# Designing an antibody against a mycobacterial aryl carrier domain

The target is an aryl carrier domain-containing protein from Mycobacteriales.

Target sequence: MTASQPDSLTVERIRADIAAALDCSVGDLTRQVVLLDCGLDSMRLVMLVEDWRAAGFDVDFFRLSELSTLGEWEDELASLQG

Starting antibody Fv, numbered sequentially along each chain: VH: QVQLQQSGPGLVKPSGTLSLTCAVSGAPLGFAYLYSWVRQSPGRGLEWIGGILAGGIAYYSPSLKSRVTMSVDQPKNQFSLHLTSVTAADTAVYYCARQGSSSAYWGQGTLVTVSS VL: DIQLTQSPSSLSVSVGDRVTITCRASQAIYKRLAWYQQKPGKAPKLLLYAADNLQSGVPSRFSGSGSGTDFTLTISSLQPEDFATYYCQHVDTISFFGGGTKVEIK

Here is the predicted structure of the unmutated complex.
Amino acid sequence: MTASQPDSLTVERIRADIAAALDCSVGDLTRQVVLLDCGLDSMRLVMLVEDWRAAGFDVDFFRLSELSTLGEWEDELASLQG
Amino acid sequence: QVQLQQSGPGLVKPSGTLSLTCAVSGAPLGFAYLYSWVRQSPGRGLEWIGGILAGGIAYYSPSLKSRVTMSVDQPKNQFSLHLTSVTAADTAVYYCARQGSSSAYWGQGTLVTVSS
Amino acid sequence: DIQLTQSPSSLSVSVGDRVTITCRASQAIYKRLAWYQQKPGKAPKLLLYAADNLQSGVPSRFSGSGSGTDFTLTISSLQPEDFATYYCQHVDTISFFGGGTKVEIK
């Protein structure tokens, strides 16, 4: 691998990770999308949280699980990056 | 209003299996919650045993992990605890709970005594 | 494993006193901490979530502070109904409780 992974959780990375976990196109993701309507379930949520924690982001499972839209997730994840 | 009602035997023989069930009323088992078991021995503090998601993924206290299993029955709106190879040290009041980010609902508690 | 150390283990106090209870985590847990009140024979009652957010119906004399490893529960002016045992809890998919603080009448 010739490039290192960035240390930030950008909107672009968040959407790419969610698209991969939900098996959907990143182009279909907007801030208004309700993630449960796009196939989010408890297993996919746990996988995303664990992957982001492994990458060094202190993501809160309970906090994310109460949010419904991609925009809400993006705002919460941005707040972790200080 | 969410209510949690516990059931199961209050007396278990040493080396046996402690089995408890928690029935949830007022809402279906929700995606956003951990359905947990907590115990409290006489004169001691609260000890988290473990929790299970509605989808069936379970997390267990490292100290009890080898003896505990949990399950969820979505059609019955119930979740259950099984603790194997019990000793007198497992005598406690057992609580079930639904843990969310900003809420927690608790069952009534069941005193389980491990005695011959 | 995360350990939570509560102090003190007990307090003898009078109505009207300011009560401060501390909880220290063995590693950073950010704000993933709850405070509970428990009276004898009753299930625990959630007081605060996410370190400093007051649960609905809990009196404003209860407050919380802290982030990372050091957390505080404060009762600004103790009332007769506040004599109880208080627990902190690290709230994650794997969870732990502190050892408890018994607040007794003097």

All structures and binding outcomes here come from computer prediction, not from laboratory measurement.

## Around target S42 and R53

Round 1. Heavy-chain F31 lies against target L36, L40, D41, S42, L45 and S65. Light-chain R32 forms a salt bridge with target D58 and touches D60, but sits near the like-charged R53. What does heavy-chain F31G + light-chain R32N do?

Prediction: Computed binding goes down, and the antibody cannot be placed reliably on the target. Losing the aromatic ring, the positive charge or both could be responsible. The starting design remains the parent, the best so far.

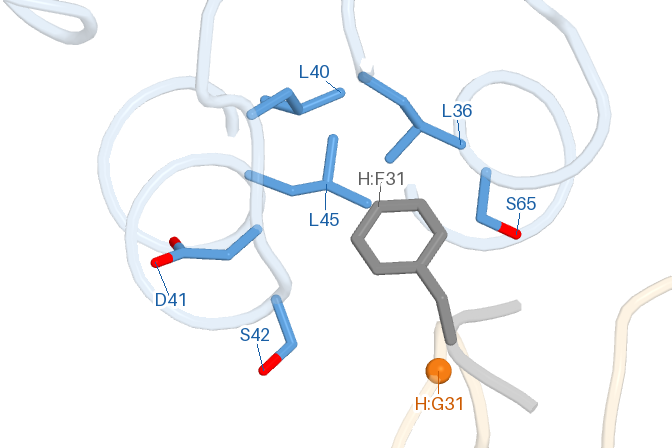
Heavy-chain F31G beside target L36, L40, D41, S42, L45 and S65, with the old side chain gray, the new one orange and the target's residues blue. Here and below, any dashes link polar atoms that lie close in one sampled model; the text goes by what most predictions agree on, which may be fewer bonds.

Round 2. Light-chain D92 makes a salt bridge with target R53. How does light-chain D92G fare?

Prediction: It is predicted to weaken binding sharply, leaving the binding position uncertain. Glycine has nothing to offer the arginine, so the salt bridge is probably an important anchor, though a floppier loop may also contribute.

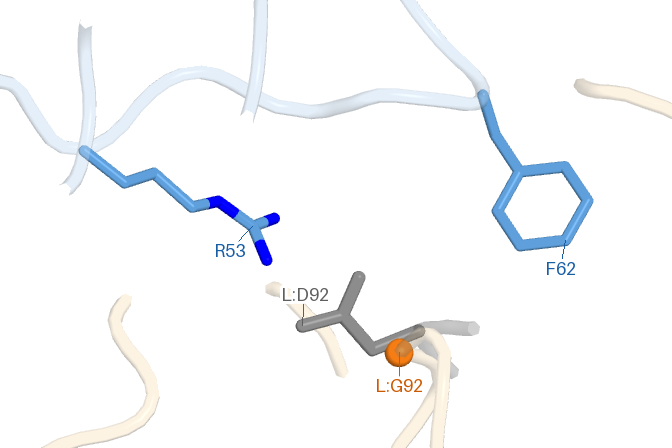
Light-chain D92G, overlaid on the parent's pose, near target R53 and F62.

Round 3. Heavy-chain G55 only grazes target S42, and heavy-chain G100 only grazes target F62. What follows from heavy-chain G55Y + G100L?

Prediction: Computed binding goes down steeply, with no dependable model of the complex. Glycine fits tight spaces and allows unusual backbone turns, so either position may be unable to take a side chain.

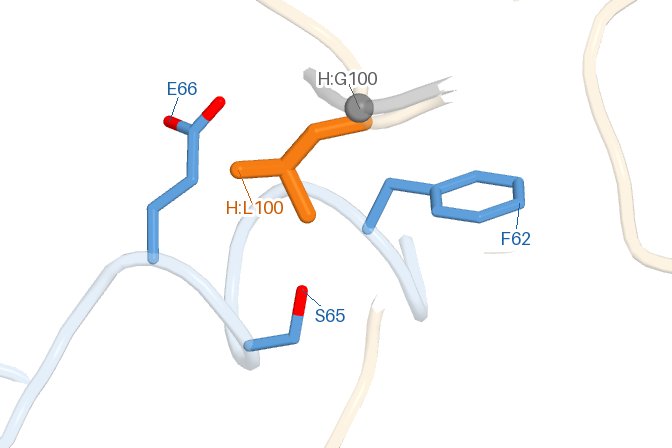
Heavy-chain G100L near target F62, S65 and E66.

Round 4. Light-chain R32 pairs with target D58, and light-chain D92 with target R53. What is the effect of light-chain R32K + D92S?

Prediction: The pair is predicted to be very harmful, and the docking is uncertain. Lysine keeps the positive charge while serine drops the negative one. Round 2 makes position 92 the likelier cause, but the lysine is not cleared.

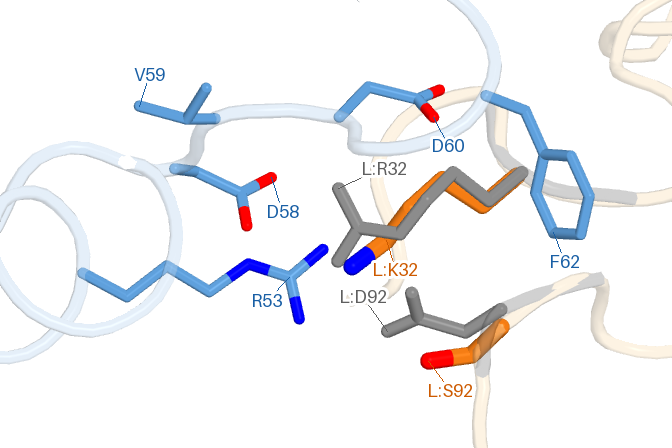
Light-chain R32K + D92S, overlaid on the parent's pose, near target R53, D58, V59, D60 and F62.

Round 5. Light-chain D92Y puts an aromatic ring in place of the aspartate that pairs with target R53. What happens?

Prediction: This is predicted to diminish binding, though less than glycine does, and the complex is again unresolved. A ring can stack against arginine, but here it apparently cannot substitute for the charge.

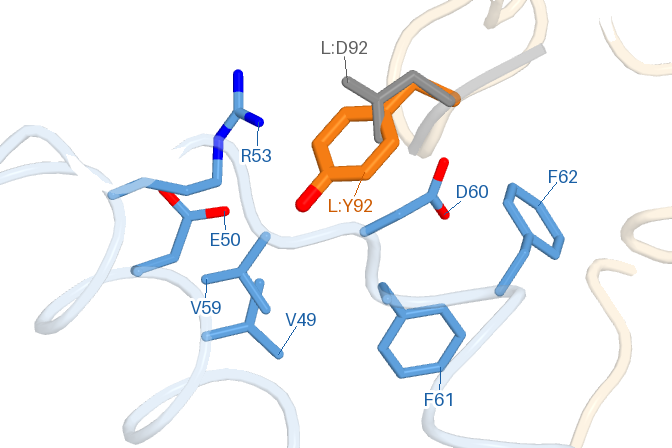
Light-chain D92Y among target V49, E50, R53, V59, D60, F61 and F62.

Round 6. Heavy-chain A32 touches target S65 and shares a backbone hydrogen bond with it, while light-chain D92 holds target R53. What comes of heavy-chain A32F + light-chain D92N?

Prediction: A large drop in computed binding follows, with no trustworthy placement. Asparagine has nearly the shape of aspartate but no charge, which fits the earlier results at position 92. The phenylalanine's share is unknown.

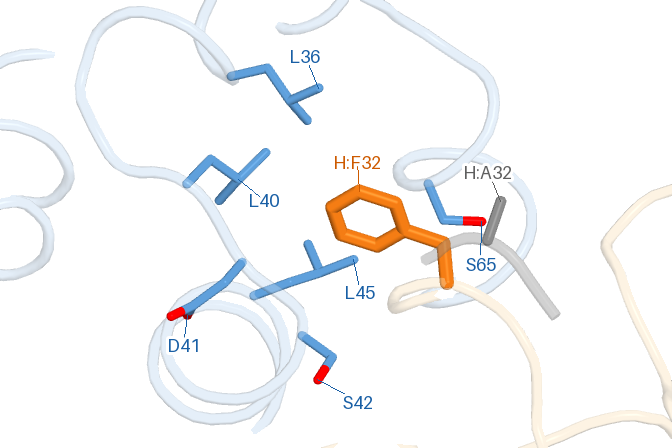
Heavy-chain A32F near target L36, L40, D41, S42, L45 and S65.

Round 7. Heavy-chain G100 lies at the edge of target F62, and light-chain R32 reaches target D58 and D60. How does heavy-chain G100D + light-chain R32K compare with the parent?

Prediction: Computed binding goes down, and the orientation is unclear. Aspartate may be unwelcome beside a hydrophobic ring, or lysine may be a poor stand-in for arginine.

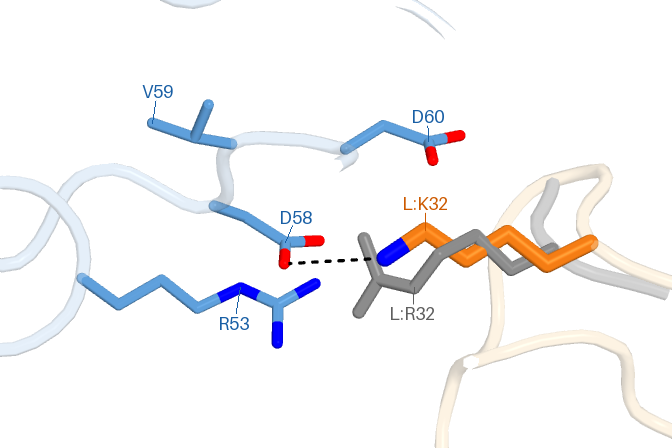
Light-chain R32K near target R53, D58, V59 and D60.

Round 8. Light-chain T93 rests against target F61. What does light-chain T93S change?

Prediction: The mutation is predicted to be harmful, and the model settles on no reliable arrangement. Serine lacks threonine's methyl group, which suggests that nonpolar contact with F61 matters. The starting design is still the parent.

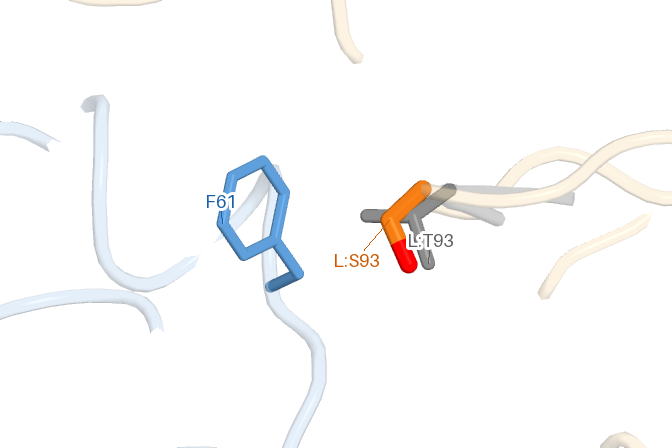
Light-chain T93S beside target F61.

## The patches at target L36 and F61

Round 9. Heavy-chain F31 covers target L36, L40 and their neighbors, and heavy-chain A32 meets target S65. What is the result of heavy-chain F31I + A32Q?

Prediction: The pair is predicted to boost binding greatly and becomes the parent. Heavy-chain I31 touches just target L36 and L40, Q32 keeps the contact and backbone hydrogen bond with target S65, and heavy-chain G55 gains a backbone hydrogen bond to target S42. A more compact hydrophobic residue may let the loops settle closer, although neither mutation can be credited alone.

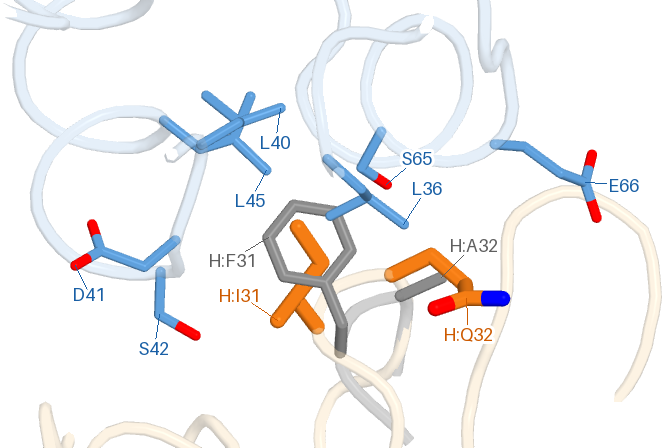
Heavy-chain F31I + A32Q near target L36, L40, D41, S42, L45, S65 and E66.

Round 10. Heavy-chain I31 now contacts target L36 and L40, and light-chain R32 still pairs with target D58. What about heavy-chain I31L + light-chain R32K?

Prediction: Together they are predicted to weaken binding. Light-chain K32 keeps the arginine's contacts, but heavy-chain L31 loses target L40, and the hydrogen bond from heavy-chain G55 to target S42 disappears. This points toward the branching of residue 31, without excluding a cost from the lysine.

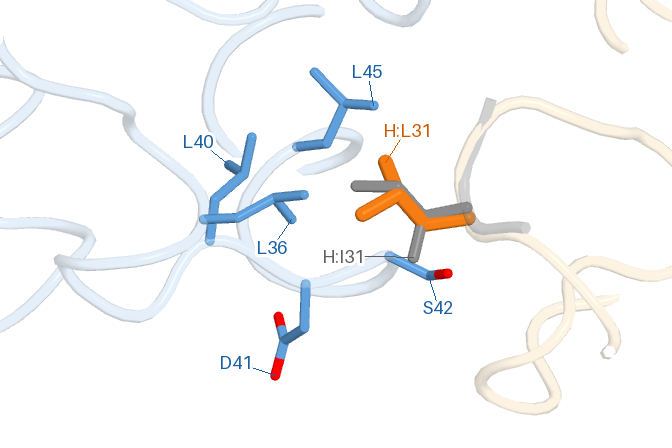
Heavy-chain I31L near target L36, L40, D41, S42 and L45.

Round 11. Light-chain T93 leans on target F61. How does light-chain T93L fare?

Prediction: Computed binding goes up, and this design takes over as the parent. Leucine keeps the F61 contact, and heavy-chain I57 now also touches target S42. A larger nonpolar surface probably suits the ring, in keeping with the predicted loss from serine.

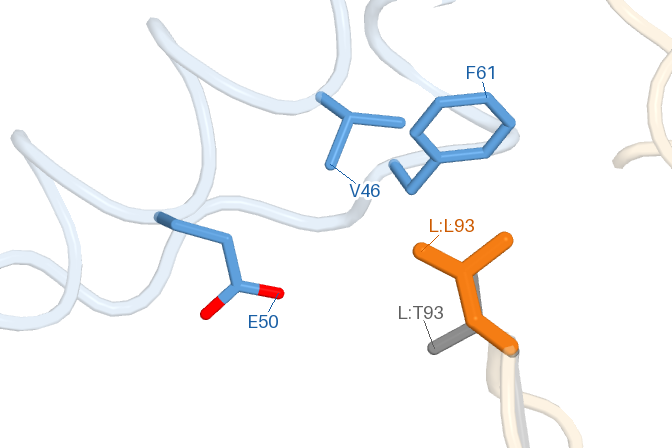
Light-chain T93L near target V46, E50 and F61.

## Around target F61 and F62

Round 12. In this parent, heavy-chain S101 touches target F62 and E66. What does heavy-chain S101L do?

Prediction: It is predicted to be harmless but no real gain, so the parent stays. Leucine also reaches target R63, while heavy-chain I57 loses target S42. There seems to be room at position 101, but filling it is not enough.

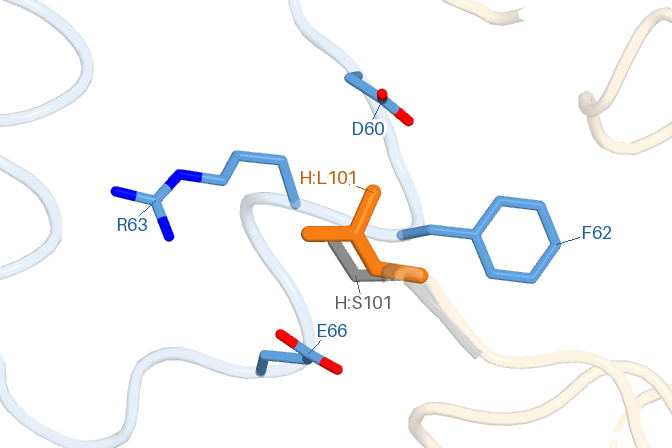
Heavy-chain S101L near target D60, F62, R63 and E66.

Round 13. Heavy-chain Q32 lies against target S65, and heavy-chain S101 against target F62 and E66. What follows from heavy-chain Q32I + S101P?

Prediction: These mutations are predicted to diminish binding severely. Both new residues keep those contacts, but heavy-chain I57 leaves target S42 and light-chain Y30 leaves target D58. Proline or the branched isoleucine may strain a loop, though the contacts hardly explain so large a drop.

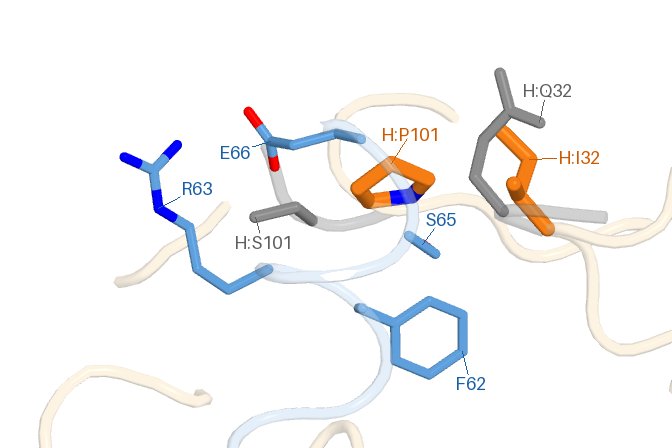
Heavy-chain Q32I + S101P near target F62, R63, S65 and E66.

Round 14. Heavy-chain L53 contacts target S42 and F61, and light-chain L93 also contacts target F61. What happens with heavy-chain L53R + light-chain L93W?

Prediction: Computed binding goes far down, and no convincing complex emerges. Both leucines beside F61 are gone at once, so a charge in a nonpolar spot, an oversized ring or both could be the cause.

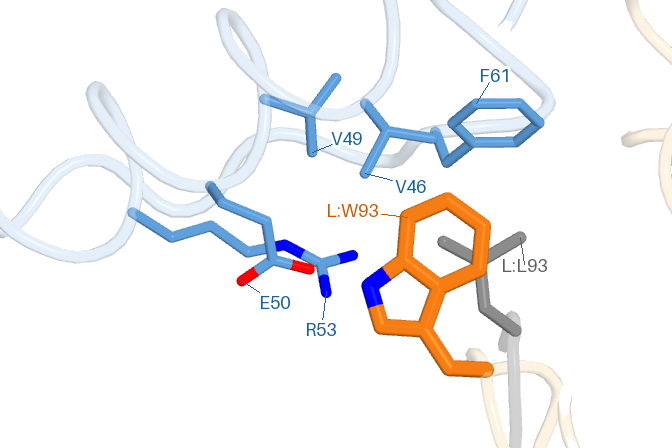
Light-chain L93W, overlaid on the parent's pose, near target V46, V49, E50, R53 and F61.

Round 15. Light-chain L93I replaces the leucine on target F61 with its isomer. What is the effect?

Prediction: The swap is predicted to weaken binding greatly. Isoleucine still touches F61 and even adds target V46, so the contacts do not explain the result. Branching next to the backbone may fit less well here, although the similarly branched threonine shows that it does not rule out a modelled complex.

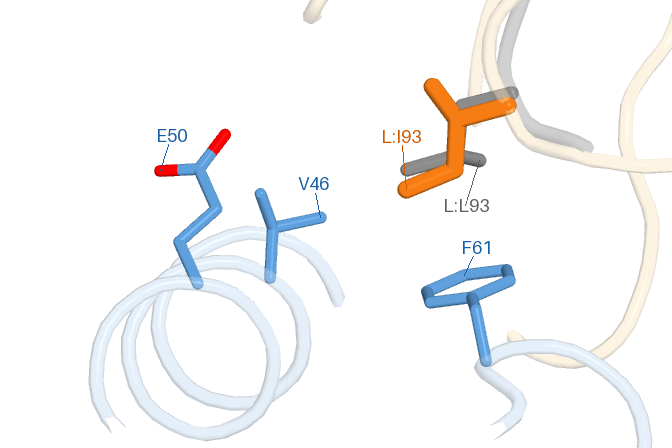
Light-chain L93I near target V46, E50 and F61.

Round 16. Heavy-chain S101 touches target F62 and E66, and light-chain Y30 rests on target D58. How does heavy-chain S101Y + light-chain Y30N fare?

Prediction: The combination is predicted to be helpful and is carried forward as the parent. Heavy-chain Y101 spans target D60, F62, R63 and E66, and light-chain N30 hydrogen-bonds to target D58. A ring with a polar tip may suit this mixed aromatic and charged surface better than leucine does, but the gain could come from either mutation.

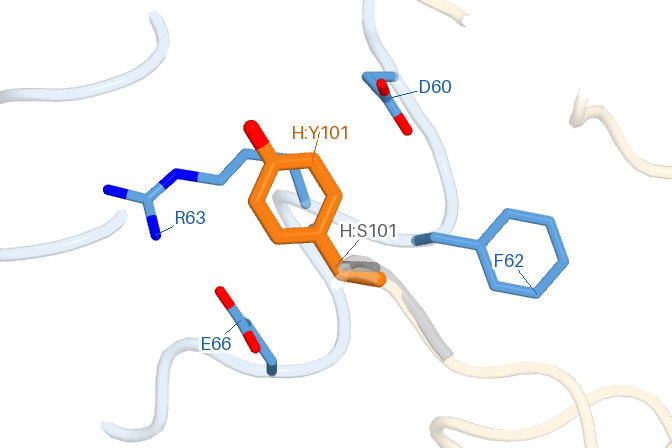
Heavy-chain S101Y near target D60, F62, R63 and E66.

Round 17. Light-chain V91 sits against target F62. What comes of light-chain V91M?

Prediction: Computed binding is about unchanged, and the parent is kept. Methionine holds the F62 contact while heavy-chain Q99 loses it, so the longer side chain may simply trade one contact for another.

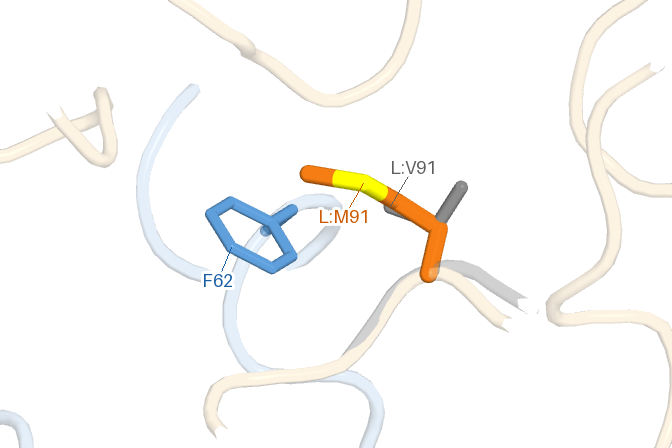
Light-chain V91M beside target F62.

Round 18. Heavy-chain Y101 covers target D60, F62, R63 and E66, and light-chain L93 touches target F61. What does heavy-chain Y101K + light-chain L93K do?

Prediction: The two lysines are predicted to be very harmful. Heavy-chain K101 forms a salt bridge with target D60, and light-chain K93 forms one with target E50. However, K93 also sits near the positive target R53, and heavy-chain Q99 loses target F62. The new charge pairs apparently cannot repay the repulsion and the loss of tyrosine and leucine against the target's rings.

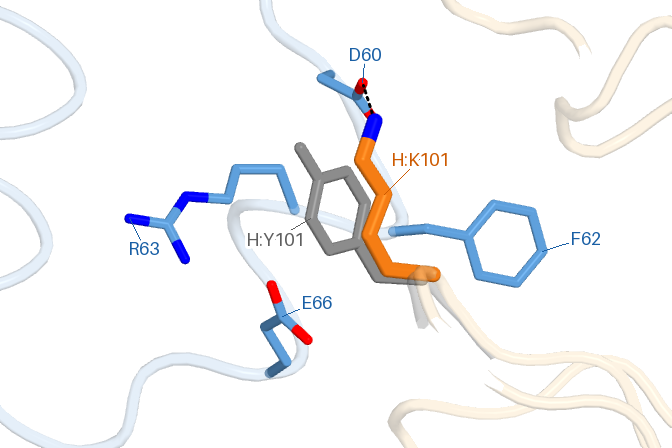
Heavy-chain Y101K near target D60, F62, R63 and E66.

## What this target wants from a binder

The best design comes from round 16. It carries heavy-chain F31I + A32Q + S101Y and light-chain Y30N + T93L, has a confidently modelled interface, and is predicted to bind far more strongly than the start.

Final sequences: VH: QVQLQQSGPGLVKPSGTLSLTCAVSGAPLGIQYLYSWVRQSPGRGLEWIGGILAGGIAYYSPSLKSRVTMSVDQPKNQFSLHLTSVTAADTAVYYCARQGYSSAYWGQGTLVTVSS VL: DIQLTQSPSSLSVSVGDRVTITCRASQAINKRLAWYQQKPGKAPKLLLYAADNLQSGVPSRFSGSGSGTDFTLTISSLQPEDFATYYCQHVDLISFFGGGTKVEIK

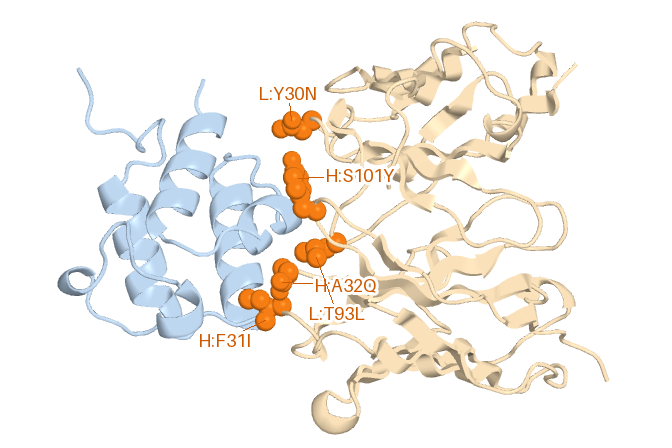
The whole final complex, with the target pale blue, the antibody pale orange and the side chains that differ from the start as orange spheres.

The predictions favor close, well-shaped packing around target F61 and F62. F61 is met by leucines at heavy-chain 53 and light-chain 93, and at the latter, leucine outdoes both threonine and isoleucine. F62 is surrounded by heavy-chain L34, Q99 and Y101 and by light-chain V91, where methionine serves about equally.

Beside this aromatic center, the predictions favor a negative charge at light-chain 92 to pair with target R53. Target D58 is served by light-chain R32 and N30, though neither is tested alone. On the other side, the favored pairing is heavy-chain I31 against target L36 and L40, with Q32 at target S65, while heavy-chain G55 hydrogen-bonds through its backbone to target S42.

The clearest things to avoid, according to the predictions, are removing the light-chain D92 charge and putting serine or isoleucine at light-chain 93. Combinations that replace heavy-chain G55 or G100, put proline at heavy-chain 101, or bring positive charges against the target's rings also lower computed binding. Extra contacts and salt bridges do not by themselves make a better design.